Client: The target is the antitoxin component of a toxin-antitoxin system from Bacteroidales, possibly one domain of it, and the binder is a nanobody. Residues are numbered sequentially along each chain.
Target sequence: MANEEILTYLQDVLDAINDVQSCFTDFPDSFDLFERDMMRKCVVERKTEIMGEAINRIRKVEPTLEIPNARAIIDTRNRIIHSYDNVQPAFLWSLVRRHIPQLKKDITRIITDYEELYNREQRITPGN
Starting nanobody: QVQLQESGGGLVQPGGSLRLSCAASGSIRRINSMGWYRQTPGNQRELVATITRFGRIEYADSLKGRFTISRENAENTVYLQMNSLKPEDTAIYYCKYGLREALGGTDDYWGQGTQVTVSS

Consultant: Everything said here about structure or binding comes from computation; no experiment has yet checked any of it.

Client: Trial 1 is R56P, in the nanobody's CDR2 loop, made on the starting sequence. Which better describes the variant: a stronger binder than the working design, or a weaker one?

Consultant: Neither; it is predicted to bind about equally, so the starting sequence remains the working design. R56 rests against the target's M1 at the edge of the interface. P56 loses that and only grazes E4 and Q122. Elsewhere, the nanobody's R30 gains contacts with Q11 and a salt bridge with D12, while R53 lets go of Q11. Proline has no charge and little reach, but the arginine it replaces was making only a modest contact, which may be why little changes.

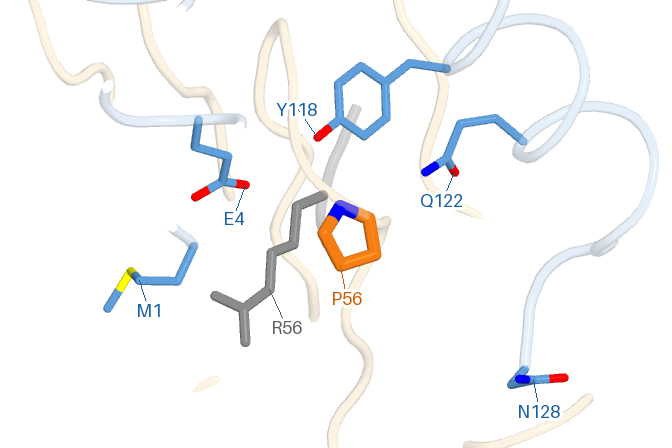
Close-up of R56P, with the old side chain in gray, the new one in orange and target residues M1, E4, Y118, Q122 and N128 in blue. The close-ups each come from a single predicted structure, whose polar contacts are dashed; the text counts only contacts that most of the models share.

Client: Trial 2 is R30S+E101D, one substitution in CDR1 and one in CDR3. What is the expected binding outcome?

Consultant: Probably diminished binding, so neither change is kept. In the working design, R30 lies against D15 and forms salt bridges with D15 and D19, two acids on a target helix. E101 has no steady contact with the target. In the variant, the model does not place S30 or D101 with any confidence. Serine is short and uncharged, so it cannot replace arginine's salt bridges, and that is a likely part of the loss. The pair was tried together, though, so the share due to E101D is unknown.

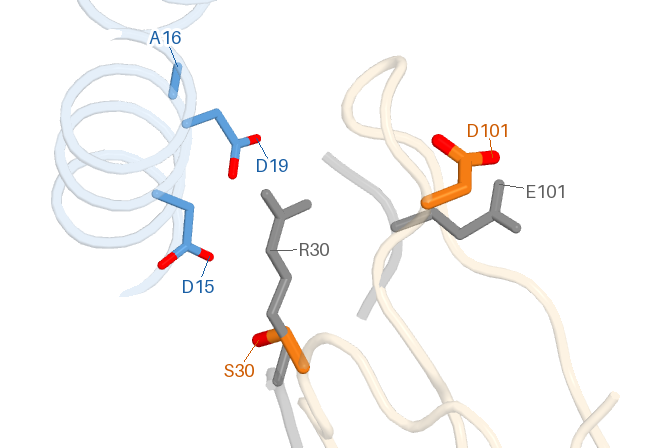
Close-up of R30S+E101D, with target residues D15, A16 and D19.

Client: Trial 3 is F54H+R100H, which puts a histidine in CDR2 and another in CDR3. Up, down or flat: predicted binding after the change?

Consultant: Down, by the prediction, and the working design stands. F54 sits on a patch made by the target's L7, T8 and Y118. R100 lies against T8 and forms a salt bridge with D12. Neither histidine gets a reliable placement in the model. Histidine is more polar than phenylalanine and usually carries less positive charge than arginine, so it may suit both sites less well. This trial cannot say which position matters more.

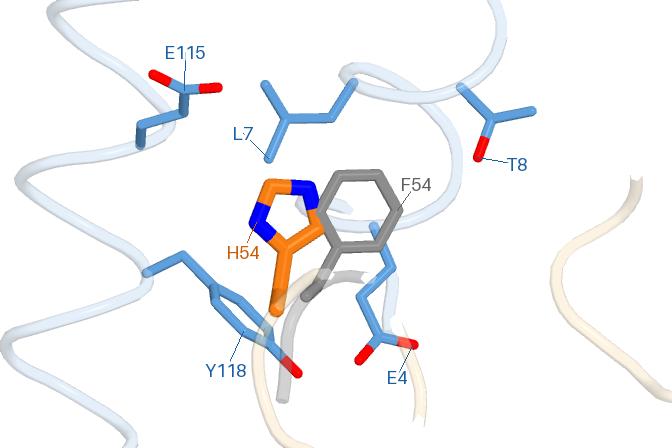
Close-up of F54H from the F54H+R100H variant, laid onto the earlier design's pose, with target residues E4, L7, T8, E115 and Y118.

Client: Trial 4 is F54E, a single substitution in CDR2. Which better describes it: a stronger binder than the working design, or a weaker one?

Consultant: A weaker one, according to the model, so F54 stays. With nothing else altered, the drop belongs to this position. The phenylalanine covers L7, T8 and Y118 on the target, whereas the model finds no dependable position for E54. A likely reason is charge: glutamate brings a negative group to a partly greasy patch that also has the target's own acid, E4, close by.

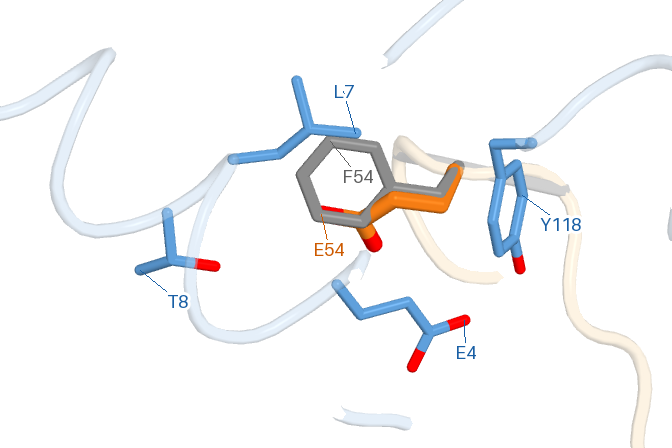
Close-up of F54E, laid onto the earlier design's pose, with target residues E4, L7, T8 and Y118.

Client: Trial 5 is R100N, alone in CDR3. What is the expected binding outcome?

Consultant: Probably diminished binding, and R100 is retained. This is again a single change, so the loss can be assigned to it. R100 touches T8 and pairs with the acid D12. The placement of N100 is too uncertain to credit it with any contact. Asparagine is polar but uncharged, so it cannot form a salt bridge with D12, which probably accounts for at least some of the predicted loss.

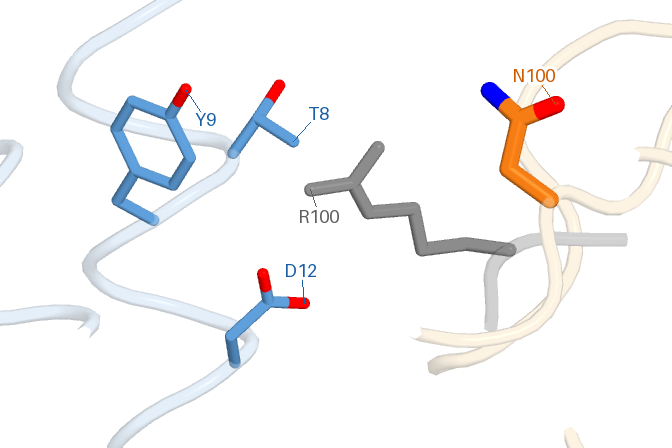
Close-up of R100N, laid onto the earlier design's pose, with target residues T8, Y9 and D12.

Client: Trial 6 is R56Y+L103Y, a tyrosine in CDR2 and another in CDR3. Up, down or flat: predicted binding after this pair?

Consultant: Down, as modelled, so both original residues stay. R56 makes its edge contact with M1. L103 is busier: its side chain lies among I50, E53, A54 and R57 of the target, and its backbone hydrogen-bonds to D12 and R57. The model is unsure where either tyrosine goes. Tyrosine is bulkier and more polar than leucine, so it may fit poorly at 103, but the two changes came together and the loss cannot be divided between them.

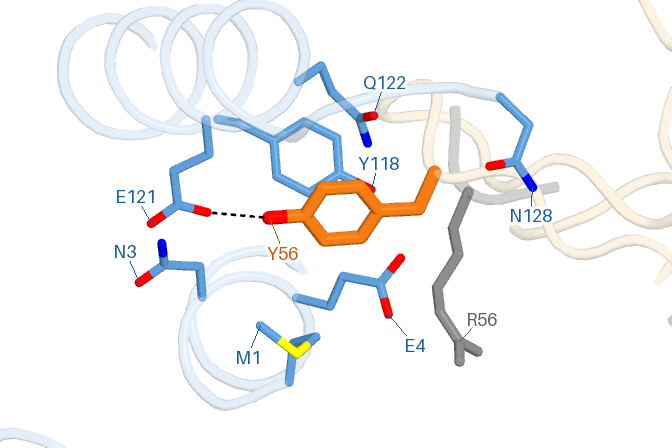
Close-up of R56Y from the R56Y+L103Y variant, with target residues M1, N3, E4, Y118, E121, Q122 and N128.

Client: Trial 7 is F54E+R100G, in CDR2 and CDR3. Which better describes this variant: a stronger binder than the working design, or a weaker one?

Consultant: A weaker one, by prediction, and the working design is unchanged. The pair gives up the aromatic contact with L7, T8 and Y118 along with the salt bridge to D12. Neither new residue is placed confidently. F54E is already predicted to weaken binding by itself, so it may explain much of this result. Glycine has no side chain with which to replace R100's contacts, but R100G has not been tried alone.

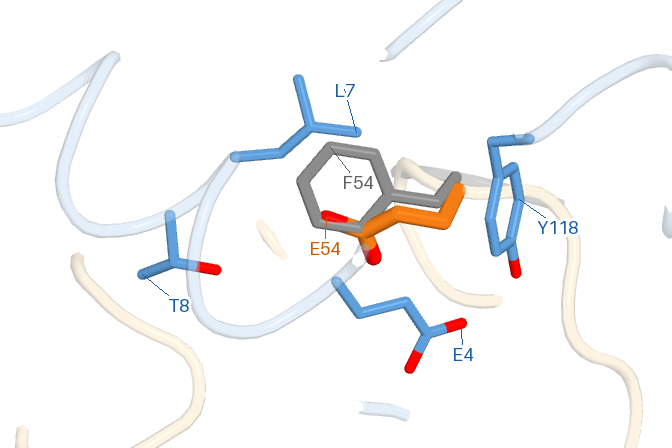
Close-up of F54E from the F54E+R100G variant, laid onto the earlier design's pose, with target residues E4, L7, T8 and Y118.

Client: Trial 8 is R30F, a single substitution in CDR1. What is the expected binding outcome?

Consultant: Probably diminished binding, so R30 remains. Here the change at position 30 stands alone, and the loss is its own. The arginine contacts D15 and forms salt bridges with D15 and D19; F30 has no trustworthy placement. Phenylalanine is large enough to make contacts, but it has no charge to offer two acids. That mismatch is the likeliest reason for the drop.

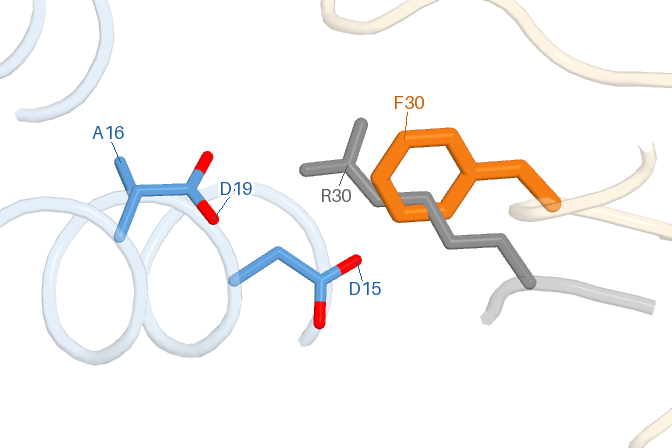
Close-up of R30F, with target residues D15, A16 and D19.

Client: Trial 9 is A102P, in CDR3. Up, down or flat: predicted binding after the change?

Consultant: Flat, on the model's estimate, and the working design keeps its alanine. A102 only brushes the target's D12 and I50, and P102 brushes the same two residues. Both side chains are small and uncharged, which fits with so little changing.

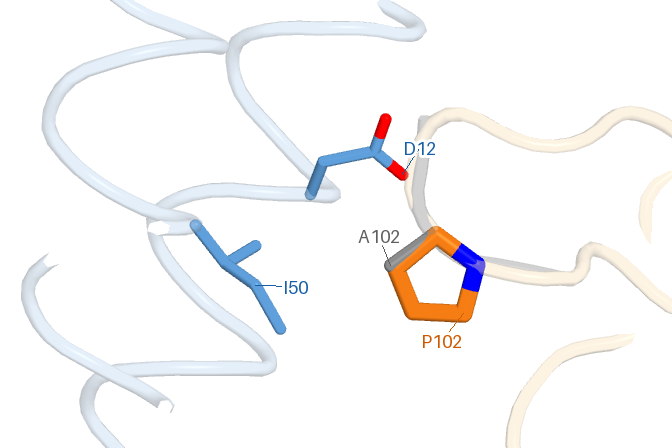
Close-up of A102P, with target residues D12 and I50.

Client: Trial 10 is T52D+R100N, in CDR2 and CDR3. Which better describes it: a stronger binder than the working design, or a weaker one?

Consultant: A weaker one, the model suggests, so neither change is carried forward. T52 makes slight contact with E4 and Y118, while R100 holds D12 and touches T8. Both replacements are left without a confident position. R100N alone is already predicted to weaken binding, and that could be most of the story. An aspartate at 52 would add negative charge near the target's E4, which looks unhelpful, but its separate effect is unknown.

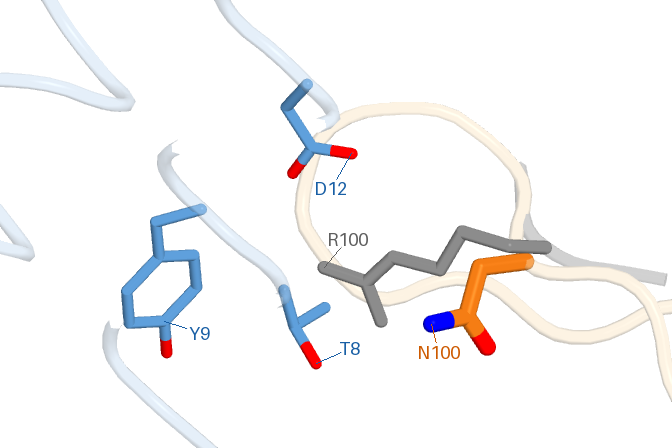
Close-up of R100N from the T52D+R100N variant, with target residues T8, Y9 and D12.

Client: Trial 11 is R30F+N32D, both in CDR1. What is the expected binding outcome?

Consultant: Probably diminished binding, and the working design still has R30 and N32. R30 provides the salt bridges to D15 and D19, while N32 makes only a light contact with T8. The model commits to no position for F30 or D32. R30F alone already points downward, again consistent with the lost charge. This result therefore says little about N32D.

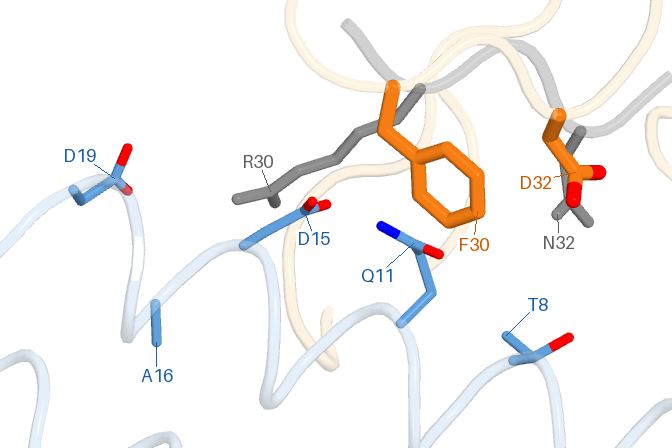
Close-up of R30F+N32D, with target residues T8, Q11, D15, A16 and D19.

Client: Trial 12 is F54W, a single substitution in CDR2. Up, down or flat: predicted binding after the change?

Consultant: Up, by the prediction, so F54W is carried forward and becomes part of the working design. W54 keeps the phenylalanine's contacts with L7, T8 and Y118 and adds E115. Tryptophan is also aromatic but larger, so it can cover more of this patch, a plausible source of the gain. R30 shifts too: it now hydrogen-bonds to the backbone of T8, touches Q11 and forms a salt bridge with D12, but no longer rests against D15. L103 loses its backbone hydrogen bond to D12.

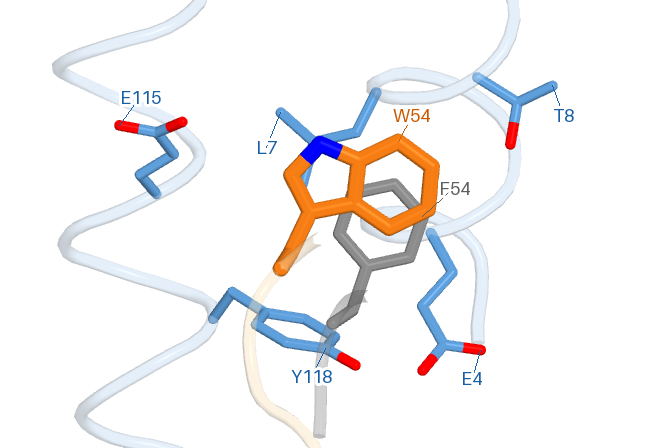
Close-up of F54W, with target residues E4, L7, T8, E115 and Y118.

Client: Trial 13 is N32D+R56K, in CDR1 and CDR2, on the design that now carries W54. Which better describes it: a stronger binder than the working design, or a weaker one?

Consultant: A stronger one, as predicted, so both substitutions join W54 in the working design. At position 32, the light contact with T8 is the same before and after. R56, which in the W54 design forms a salt bridge with E4 and touches Y118 and Q122, gives way to K56, which lies against E4 alone. Lysine does keep a positive charge beside that acid. Still, the listed contacts do not grow, so they do not explain the gain, and it cannot be assigned to either substitution.

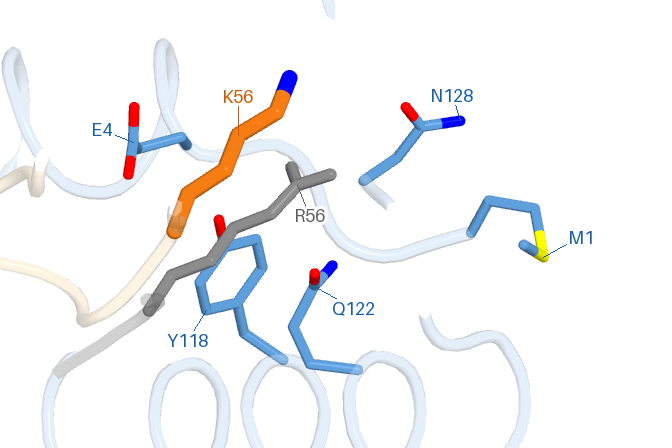
Close-up of R56K from the N32D+R56K variant, with target residues M1, E4, Y118, Q122 and N128.

Client: Trial 14 is R30E, a single substitution in CDR1. What is the expected binding outcome?

Consultant: Probably much diminished binding, so R30 is kept. In the current design, R30 hydrogen-bonds to the backbone of T8, touches Q11 and forms salt bridges with D12 and D15. E30 has no confident placement. The likely problem is the reversed charge: glutamate would bring a negative group towards acids, where repulsion replaces attraction.

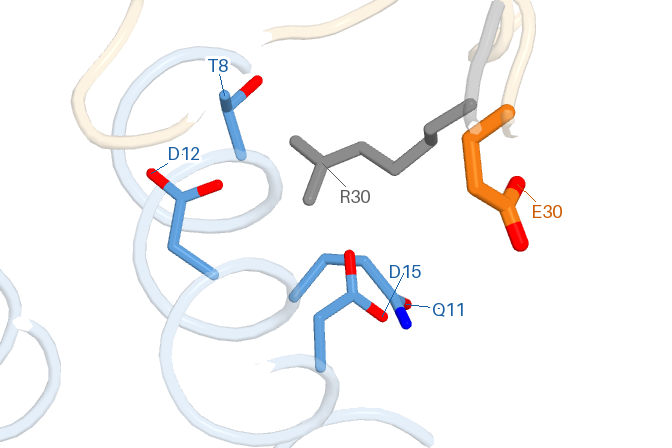
Close-up of R30E, with target residues T8, Q11, D12 and D15.

Client: Trial 15 is L103R, in CDR3. Up, down or flat: predicted binding after the change?

Consultant: Flat, according to the model, and the working design keeps L103. The leucine rests against I50 and E53. R103 loses both contacts and comes near the target's R46, which is also positively charged. Those contacts would suggest a loss, so they do not explain the flat result.

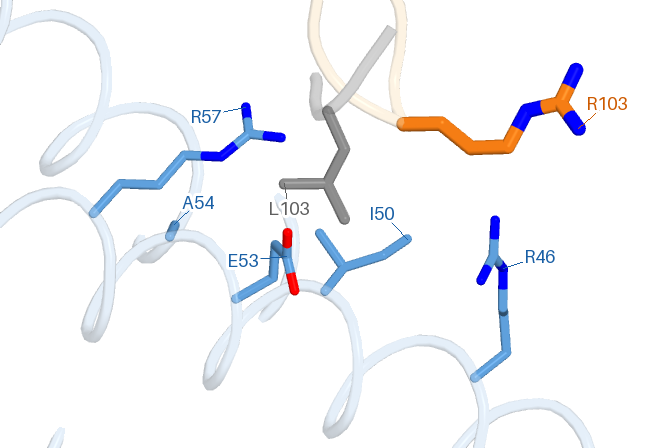
Close-up of L103R, with target residues R46, I50, E53, A54 and R57.

Client: Trial 16 is R30H, back in CDR1. Which better describes it: a stronger binder than the working design, or a weaker one?

Consultant: A much weaker one, the prediction says, so R30 stays. H30 keeps a hydrogen bond to D15 but loses the salt bridges with D12 and D15, the contact with Q11 and the hydrogen bond to T8's backbone. Other changes look favorable: W54 reaches I111, L103 regains a backbone hydrogen bond to D12, and R100 is no longer close to the like-charged R57. They evidently do not make up for the loss. Histidine is shorter than arginine and usually less charged, which probably matters here.

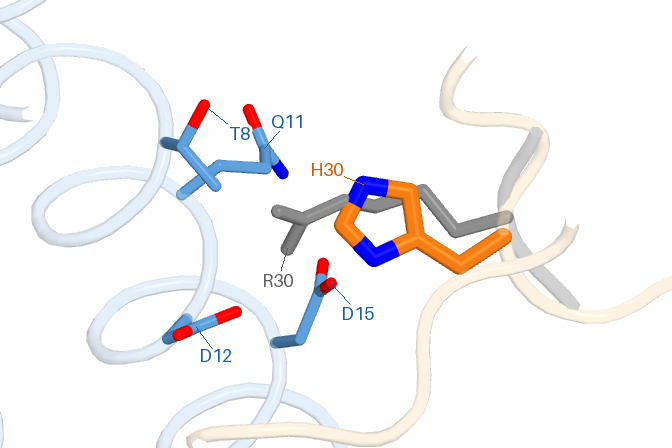
Close-up of R30H, with target residues T8, Q11, D12 and D15.

Client: Trial 17 is W54G, in CDR2. What is the expected binding outcome?

Consultant: Probably much diminished binding, so W54 is kept. The tryptophan covers E4, L7, T8, Q11, E115 and Y118 on the target; G54 only skims E4 and Y118. Its neighbors respond, with G55 making a backbone hydrogen bond to Q122 and K56 touching Y118, but this does not rescue the prediction. Glycine has no side chain to fill the space, the likely reason for so large a drop.

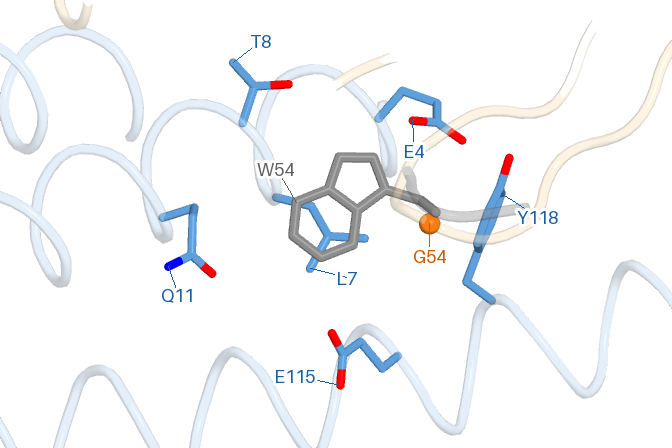
Close-up of W54G, with target residues E4, L7, T8, Q11, E115 and Y118.

Client: Which design is the overall best, and how does it compare with the start?

Consultant: It is the working design from trial 13, which carries N32D, F54W and R56K. It is predicted to bind far better than the starting sequence, with moderate confidence in the modelled interface.
Final nanobody: QVQLQESGGGLVQPGGSLRLSCAASGSIRRIDSMGWYRQTPGNQRELVATITRWGKIEYADSLKGRFTISRENAENTVYLQMNSLKPEDTAIYYCKYGLREALGGTDDYWGQGTQVTVSS

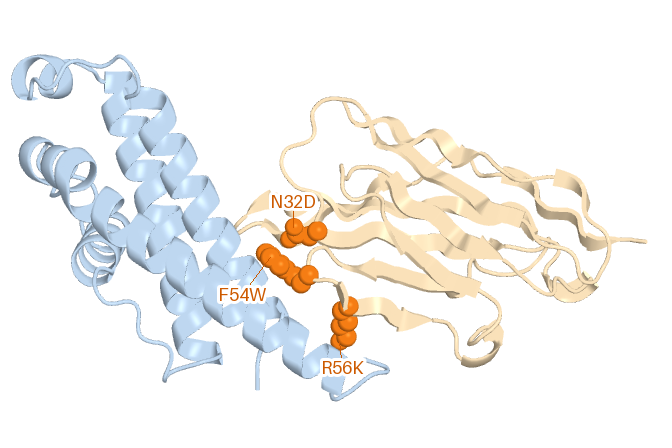
The whole final complex, with the target in pale blue, the nanobody in pale orange and the side chains that differ from the start as orange spheres.

Client: What does this target want from a binder?

Consultant: The predictions favor a large aromatic side chain set between positive charges. Position 54 needs the aromatic: tryptophan is favored over phenylalanine on the patch around L7, T8 and Y118, while glutamate and glycine are disfavored. Histidine there was tried only alongside a change at R100.

Position 30 needs arginine, facing the acids D12 and D15. Phenylalanine, histidine and glutamate each weaken predicted binding when tried alone, and serine does so in a pair. Position 100 also favors arginine, near D12: asparagine alone is worse, while histidine and glycine were tested only in pairs. R29 forms a salt bridge with D19 in the final model, but it was never varied.

The edges look more forgiving. Position 56 tolerates proline, and lysine appears in the best design, though its benefit cannot be separated from that of N32D. Position 102 accepts proline. Position 103 accepts arginine as well as leucine, while tyrosine there was tried only in a losing pair. What the predictions advise against is removing the aromatic at 54, or giving up the positive charge at 30 or 100.